# Side-chain substitutions in a minibinder for a DUF2141 protein

The target is a DUF2141 domain-containing protein from Pseudomonadota, and the sequence used may represent a single domain of it. Its binding site is formed by loops, where hydrophobic side chains alternate with glycines and an arginine lies nearby.

Target sequence: MRRAVAALALFPILGGGSPLATLEIDFTKLRSSRGLLQVCIAPAPAVFPDCRDGGGAIKRTIPASSAQLRVTALAPGDYAVAVIHDANGNGRLDTVMGIPREGFGFSRNPAIGFGPPRFTAAQFPLTGGSDRQEVRIRYLL

Starting binder, 86 residues: GLRFLRQRVEYGPDRVTVYVDAVAAEDDPDAEELLEIVVNDYRRQARIVIAENPEYKGWRHSVTVETRREGGYIYYRVIVELVRPQ

Backbone model:
């Protein structure tokens, strides 16, 4: 004789962490440790890749010698990262006729094209807890 | 110097074309040397784009320049082409 036992079908929800997230970014393949990394962490296509004022964009400037950035208390969502290796420290993307003269990189390390990638090519989901992204620095010159 | 005006990219099934427009004063002593640097930089980028994107495997590239003189200025159009082999 089989006994049917009504079981409460409550499954615990195992969260990946807090509702806020931490992003760690490792910048690799730097040609040198001189100068600055100018970093854009964009929560939307409208502010990618240059993090213009507004839109919740997060801008960070760090020494290139640090080669790592940690940002806490981020809302979960899709993000894209853009970075410039500003070797002369002038705070600007130096381009010549539309070609970056300095090092650059994007999250997800998309293939090099003509101009910056679309947000969707660089985007990654940021969920609660910690996420680590490797961004390889590229030099066209 | 050489002043950047605009860049435009046209994607086709058998060809990708990049137009780069620039201008210099007609008497600028450095414009031709700067233009040569730009041309070489775009040639390098075209090679990298072909190497990194599987859809362009075996494609050829070229970089050419058109000029137009007007009003004491030289207008340059650098034309970068990726072309599917026949």
């Amino acid at each position: 004789m089989r006994r049917a036992v009504a079981a409460l079908a409550l499954f615990p929800i195992l969260g990946g962490g807090s509702p806020l997230a931490t992003l760690e970014i490792d910048f690799t393949k730097l040609r040198s440790s001189r100068g600055l990394l100018q970093v854009c962490i964009a929560p939307a296509p409208a502010v990618f890749p240059d993090c213009r004022d507004g839109g919740g964009a997060i801008k960070r400037t760090i020494p290139a010698s640090s080669a790592q950035l940690r940002v806490t208390a981020l809302a979960p969502g899709d993000y894209a990262v853009a970075v410039i290796h500003d070797a002369n420290g002038n705070g600007r993307l130096d381009t010549v006729m539309g070609i970056p003269r300095e090092g650059f990189g994007f999250s997800r390390n998309p293939a090099i094209g003509f101009g910056p990638p679309r947000f969707t090519a660089a985007q990654f989901p940021l969920t609660g807890g910690s996420d680590r992204q490797e961004v390889r620095i590229r030099y066209l010159l | 110097g050489l002043r950047f005006l605009r860049q435009r990219v046209e994607y086709g099934p058998d060809r990708v074309t990049v137009y780069v427009d620039a201008v210099a004063a007609e008497d600028d002593p450095d414009a031709e040397e700067l233009l040569e640097i730009v041309v070489n930089d775009y040639r390098r980028q075209a090679r990298i784009v072909i190497a990194e994107n599987p859809e362009y495997k075996g494609w050829r590239h070229s970089v050419t320049v058109e000029t137009r003189r007007e009003g004491g200025y030289i207008y340059y159009r650098v034309i970068v082409e990726l072309v599917r082999p026949q």

The site comprises target residues Val96 to Ile99, Ala111 to Gly115, Arg138, Leu140 and Leu141, which the binder faces with its first helix and several strands. Every structure and change in binding described here is a computational prediction rather than an observation. Each step makes substitutions in the current lead, initially the starting binder, and is judged against it.

## 1. F4M + E52L + N53D

On the binder's first strand, Phe4 rests against target Met97 and Gly98. Binder Glu52 and Asn53, where the helix ends, hydrogen-bond to the backbone of target Ile112, and Glu52 forms a salt bridge with target Arg138.

For this variant, binding probably deteriorates sharply, and the starting binder is kept. No reliable complex emerges. Leucine cannot form the salt bridge, which may matter, but the substitutions cannot be separated.

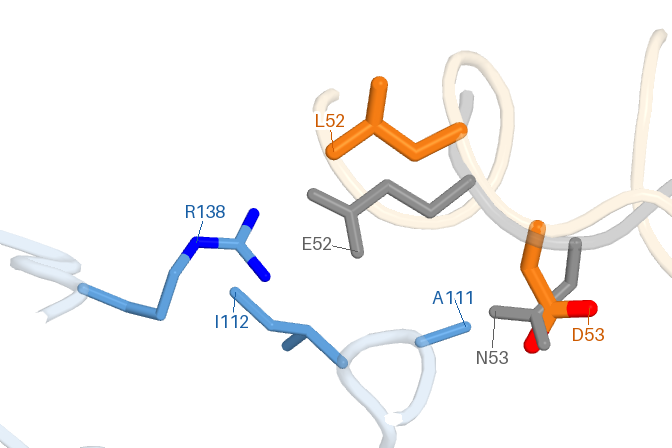
E52L and N53D laid onto the earlier pose near target Ala111, Ile112 and Arg138, with old side chains gray, new ones orange and target residues blue. These views use one predicted model apiece and draw its polar contacts as dashes; the discussion ignores those that don't recur across predictions.

## 2. V20A

Binder Val20, on the second strand, only grazes target Met97.

In silico, V20A looks like a wash and is not adopted. Alanine grazes the same residue, while binder Phe4 loses contact with target Gly98 and binder Tyr42 stops packing against Met97. Valine's extra bulk seems to contribute little.

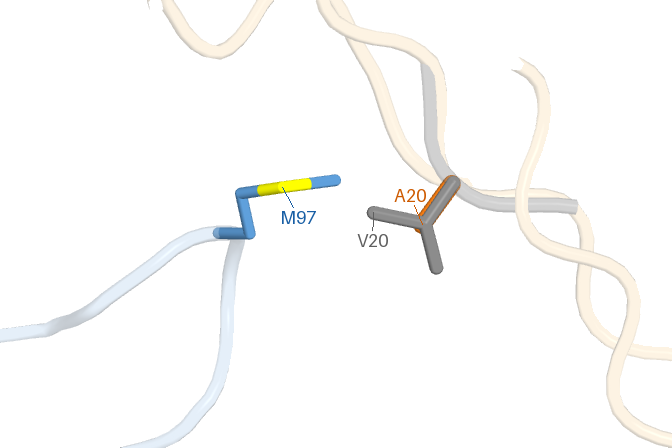
V20A beside target Met97.

## 3. Q7N + A22R + N53Q

The binder's strand residues Gln7 and Ala22 lightly touch target Gly98 and Met97, respectively, while its Asn53 bonds to the backbone of target Ile112.

The predicted result is severe impairment, so the current lead stands. The binder finds no dependable placement. Arginine may crowd the methionine, or the altered amide lengths may suit the target backbone poorly.

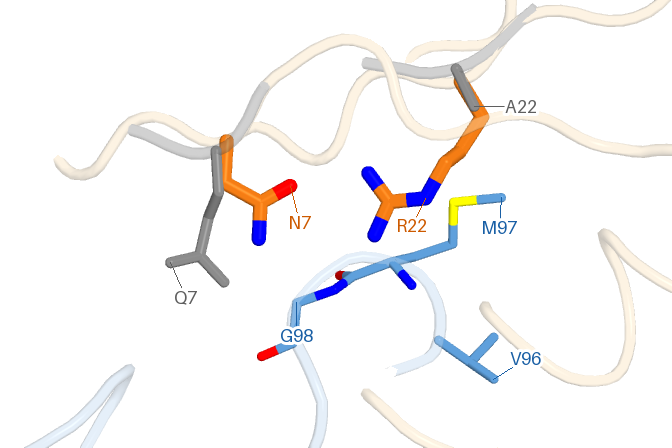
Q7N and A22R laid onto the earlier pose near target Val96, Met97 and Gly98.

## 4. V16W + A22R + D41E

Binder Val16, on the second strand, meets target Phe114, and binder Ala22 skims target Met97. On the helix, Asp41 lies against target Leu141.

When these substitutions are introduced, the modelled complex is far weaker, and they are discarded. Its geometry is uncertain. All three enlarge a side chain, making crowding a plausible explanation.

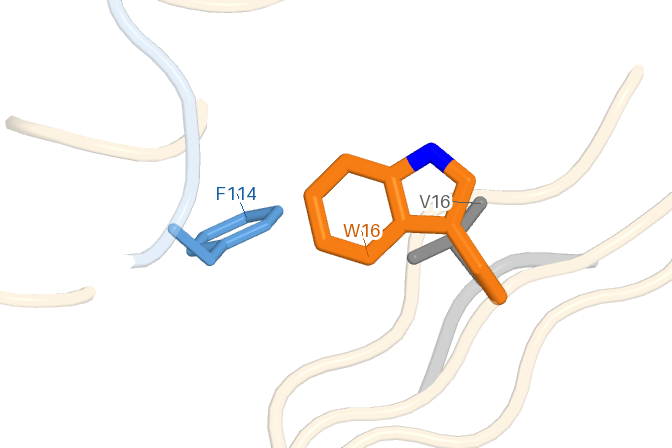
V16W laid onto the earlier pose beside target Phe114.

## 5. F4W + R44Y + Q45D

Binder Phe4 contacts target Met97 and Gly98. In the helix, Arg44 bonds to the backbone of target Leu140, while Gln45 bonds to that of target Gly113 and touches target Phe114 and Leu140.

The binder is now expected to bind much less readily, leaving the current lead in place. No credible arrangement is obtained. One possible cost is the short, charged aspartate among hydrophobic groups, although either new ring could also interfere.

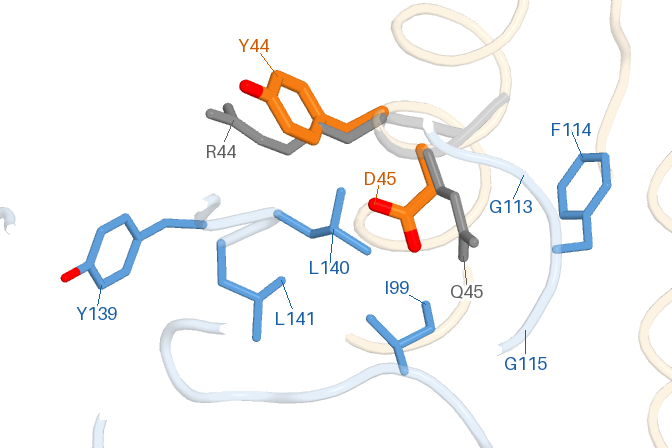
Q45D and R44Y laid onto the earlier pose near target Gly113, Phe114, Leu140 and Leu141.

## 6. Q7K

Gln7, on the binder's first strand, makes only glancing contact with target Gly98.

Variant Q7K behaves as an improved binder in the prediction and becomes the current lead. Lys7 hydrogen-bonds to the backbones of target Gly98 and Phe114. Its long, flexible chain probably lets the amino group reach carbonyl oxygens in both loops.

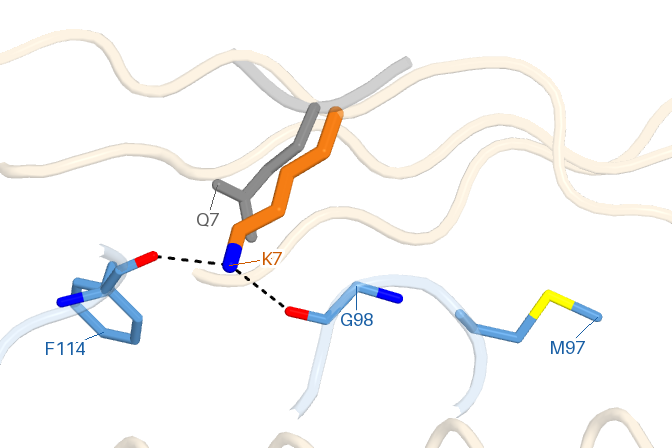
Q7K beside target Met97, Gly98 and Phe114.

## 7. F4Q + V38N + Y42F

Binder Phe4 and the helix residue Val38 both contact target Met97, with Phe4 also meeting target Gly98. Binder Tyr42 bonds to the Met97 backbone and leans on target Ile99.

Binding probably deteriorates, and the variant is set aside. All three new residues touch Met97, as do binder Val20, Ala22 and Val78, and Gln4 bonds to the Gly98 backbone. Phe42 keeps Ile99 but loses the hydrogen bond. That loss, or the more polar surroundings of the methionine, may outweigh the added contacts.

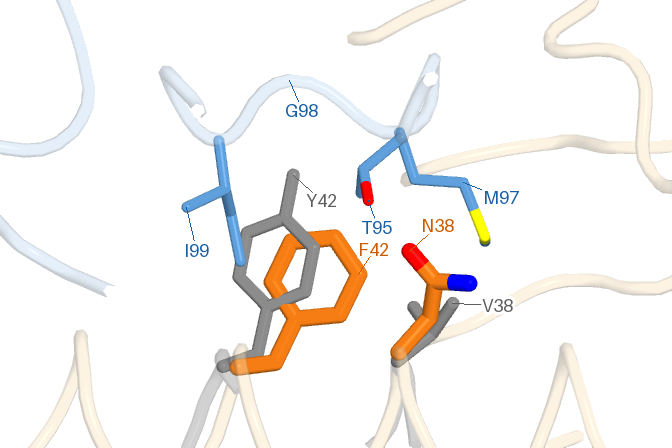
Y42F and V38N near target Met97, Gly98 and Ile99.

## 8. K7N

Binder Lys7 links the backbones of target Gly98 and Phe114.

Computationally, K7N looks like a major downgrade, so lysine stays. The complex can no longer be placed with confidence. Asparagine is uncharged and shorter than either lysine or the original glutamine, and probably cannot reach these loops.

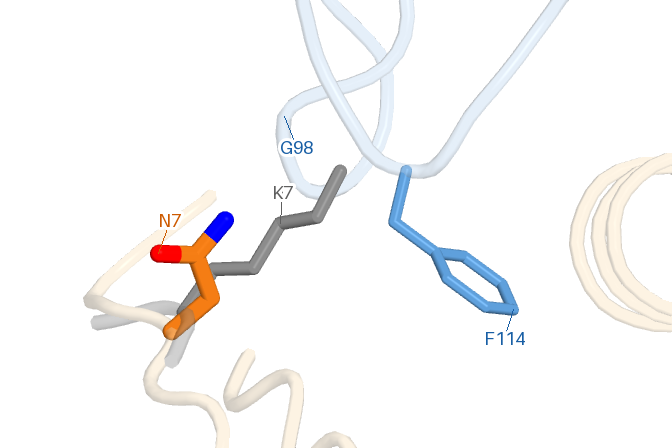
K7N beside target Gly98 and Phe114.

## 9. V18L + R44W + Q45M

Binder Val18, on the second strand, contacts target Phe114, and binder Arg44 now only brushes target Leu140. Binder Gln45 touches both and bonds to the backbone of target Gly113.

The combination is a probable impairment and is not retained. Leu18 keeps Phe114, and Trp44 bonds to the Leu140 backbone. Met45 lies against target Ile99, Phe114 and Leu140 but loses the Gly113 bond, suggesting that hydrophobic contact alone may be insufficient here.

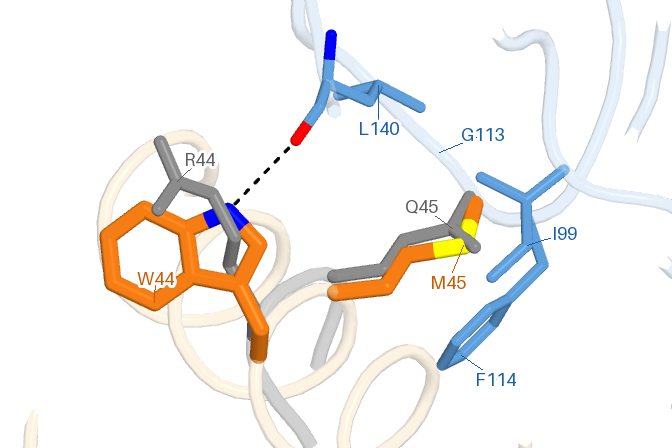
Q45M and R44W near target Ile99, Gly113, Phe114 and Leu140.

## 10. E52L + V80I + L82V

Binder Glu52 contacts target Ile112, bonds to its backbone and pairs with target Arg138. Val80 and Leu82, on the binder's fourth strand, adjoin target Phe114.

With these substitutions the predicted complex is much weaker, and the current lead is unchanged. Leu52 scarcely reaches Ile112, Ile80 has no lasting contact, and Val82 retains Phe114. Binder Val9 and Asn53 gain contacts with target Phe114 and Ala111, respectively, but binder Gln45 loses its bond to target Gly113 and binder Ile48 leaves Ile112. Removing the glutamate may loosen this end of the helix, although the strand changes could contribute.

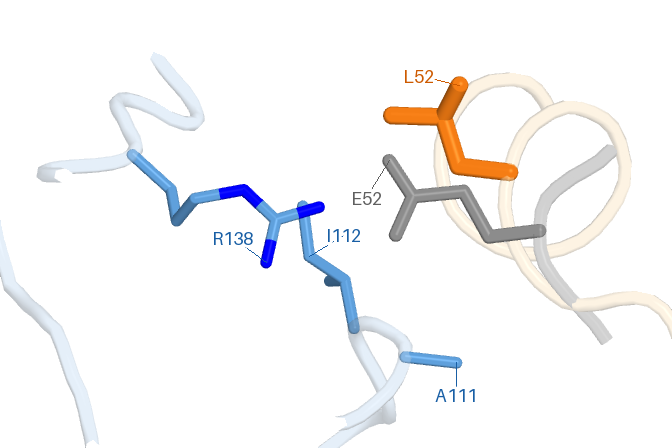
E52L beside target Ala111, Ile112 and Arg138.

## 11. R3K + K7I + E52Q

On the binder's first strand, Arg3 grazes target Met97 and Lys7 bonds to target Gly98 and Phe114. Binder Glu52 engages target Ile112 and Arg138.

The variant is predicted to bind far less readily and is dropped. It has no trustworthy binding geometry. Isoleucine cannot donate lysine's hydrogen bonds and glutamine lacks glutamate's charge, so polar links are probably lost at separate points.

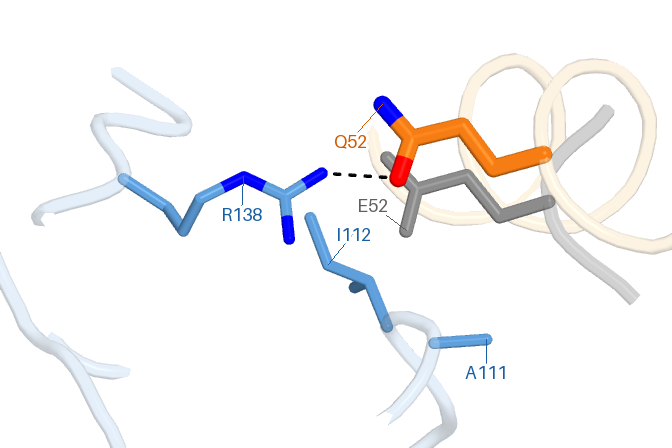
E52Q beside target Ala111, Ile112 and Arg138.

## 12. L2I + D41E + I48Y

Leu2, in the binder's opening loop, touches target Met97. Along the helix, Asp41 meets target Leu141, and Ile48 meets target Ile112 and Leu140.

This variant behaves as a badly compromised binder in the model and is not carried forward. With no convincing complex, the cause is unresolved. Tyrosine may be too bulky for its space, and glutamate keeps a charge beside a leucine.

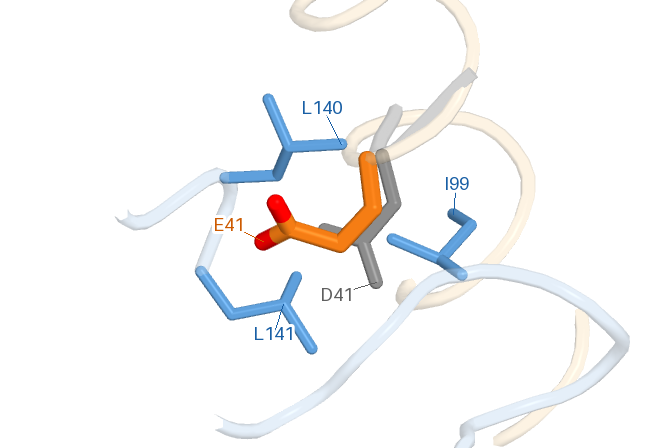
D41E near target Ile99, Leu140 and Leu141.

## 13. V20A + D41L + Y73K

Binder Val20 skims target Met97, and binder Asp41 abuts target Leu141. Tyr73, on the fourth strand, has no persistent target contact.

Binding probably improves, and all three substitutions enter the current lead. Leu41 reaches target Val96 and Ile99 as well as Leu141, and binder Ala22 settles against Met97. Ala20 still only skims it, and Lys73 remains off the interface. Replacing a charge with leucine in this hydrophobic patch is the likeliest explanation, since V20A was neutral earlier, but D41L is never tested alone.

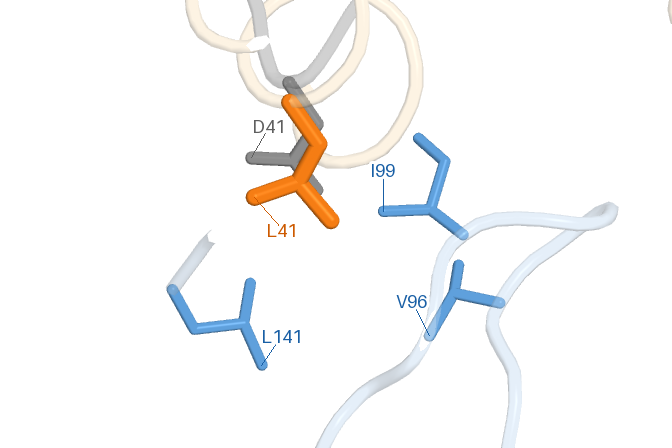
D41L beside target Val96, Ile99 and Leu141.

## 14. V16F

Binder Val16 is among the aliphatic strand residues surrounding target Phe114.

In silico, V16F looks like a substantial downgrade, and valine is kept. Phe16 still touches Phe114, but binder Leu82 no longer does. The larger ring probably disturbs a close fit, consistent with the result for the tryptophan-containing variant in step 4.

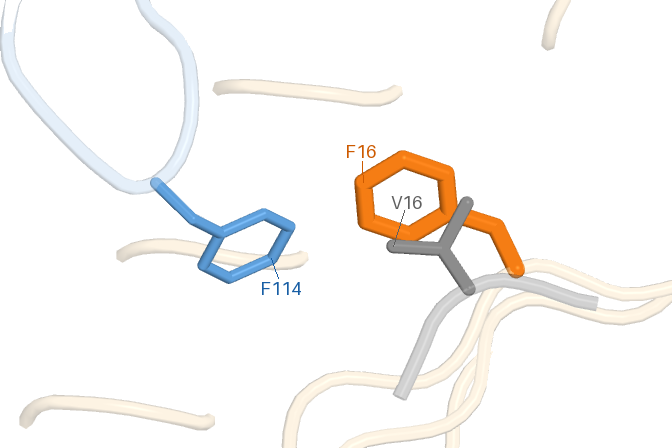
V16F beside target Phe114.

## 15. R44N + V49F + E52D

In the binder's helix, Arg44 bonds to the backbone of target Leu140, Val49 spans target Ile112 to Phe114, and Glu52 engages target Ile112 and Arg138.

The outcome is a probable impairment, so the current lead remains. Asn44 and Asp52 preserve the polar interactions, and Asp52 adds target Ala111. Binder Val38 and Ile48 gain target Val96 and Leu140, respectively. However, Phe49 loses Ile112, binder Val16 and Val80 leave Phe114, and binder Lys7 loses its bond to target Gly98. The new ring may be displacing the Phe114 loop.

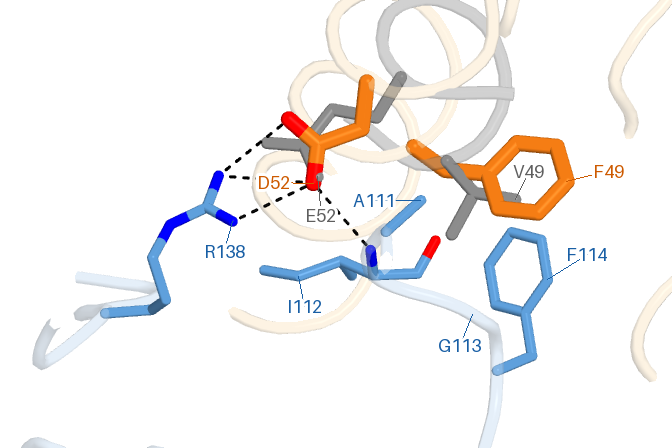
E52D and V49F near target Ala111 to Phe114 and Arg138.

## 16. P13E

Pro13 lies in a binder loop and makes no sustained contact with the target.

When P13E is introduced, the computed complex is essentially no different, and proline is retained. Glutamate also stays clear of the target, which probably explains why its charge matters little.

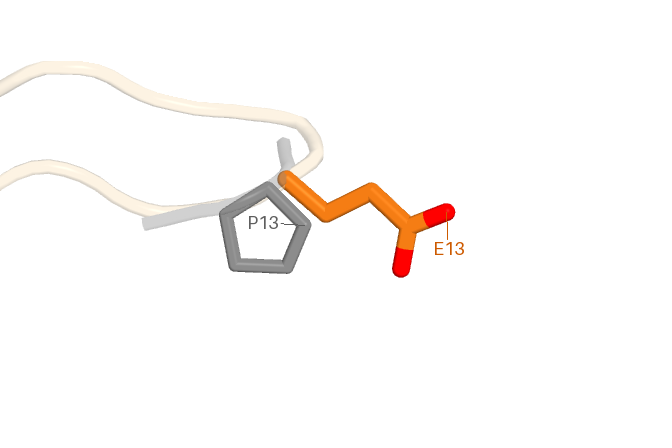
P13E, with no target residue close enough to be drawn.

## 17. L2A + V38F + Q45D

Binder Leu2 now only grazes target Met97, while binder Val38 sits against it. Binder Gln45 bonds to target Gly113 and contacts target Phe114 and Leu140.

The binder is expected to bind far less readily, and the variant is discarded. No well-defined complex forms. As in step 5, aspartate may be poorly accommodated at position 45, though Phe38 could also crowd Met97.

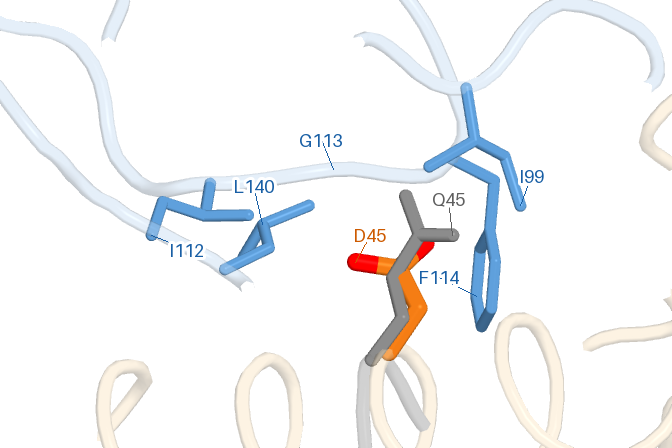
Q45D near target Ile99, Gly113, Phe114 and Leu140.

## 18. Q45Y

Binder Gln45 projects from the helix toward target Phe114 and Leu140, bonding to the backbone of target Gly113.

Variant Q45Y behaves as an improved binder in the model and becomes the current lead. Tyr45 contacts target Ile99, Gly113, Phe114 and Leu140 and hydrogen-bonds to the Gly113 and Phe114 backbones. Binder Ile48 gains Leu140, while binder Leu41 relinquishes Ile99 and binder Val80 leaves Phe114. Tyrosine appears to combine methionine's hydrophobic reach with glutamine's ability to bond, without aspartate's charge.

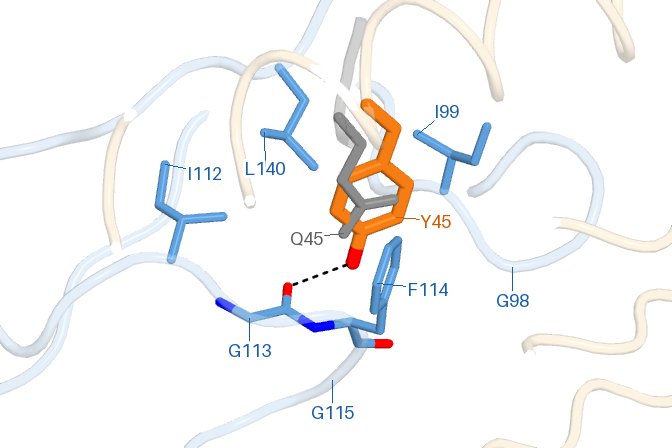
Q45Y among target Ile99, Gly113, Phe114 and Leu140.

## The resulting design and the target's preferences

The best design carries Q7K + V20A + D41L + Q45Y + Y73K. It is predicted to bind far better than the starting binder, with a confidently modelled interface.

Final sequence: GLRFLRKRVEYGPDRVTVYADAVAAEDDPDAEELLEIVVNLYRRYARIVIAENPEYKGWRHSVTVETRREGGKIYYRVIVELVRPQ

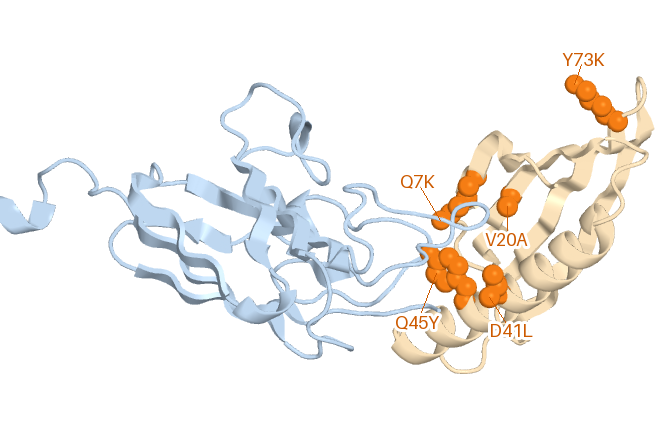
The final complex, with the target pale blue, the binder pale orange and side chains that differ from the start shown as orange spheres.

The predictions favor a binder that covers the target's hydrophobic side chains while hydrogen-bonding to its loop backbones. The clearest evidence, from single substitutions, supports a long, positively charged donor at binder position 7 and an aromatic ring bearing a hydroxyl at position 45. Binder Tyr42, Arg44, Glu52 and Asn53 supply further backbone bonds, and an acid at position 52 complements target Arg138, although these positions are varied only in combinations.

Around target Phe114, the predictions favor aliphatic residues at binder positions 9, 16, 18, 49 and 82. Binder Phe4, Ala22 and Val38 enclose target Met97, Leu41 covers target Val96 and Leu141, and Ile48 meets target Ile112 and Leu140. Binder positions 13 and 20 appear tolerant of the changes tried.

The predictions most clearly disfavor asparagine at binder position 7 and a large ring at position 16. Less directly, they argue against a ring at 49, an acid at 41 or 45, removal of the charge at 52, and any trade of a backbone hydrogen bond for hydrophobic contact alone.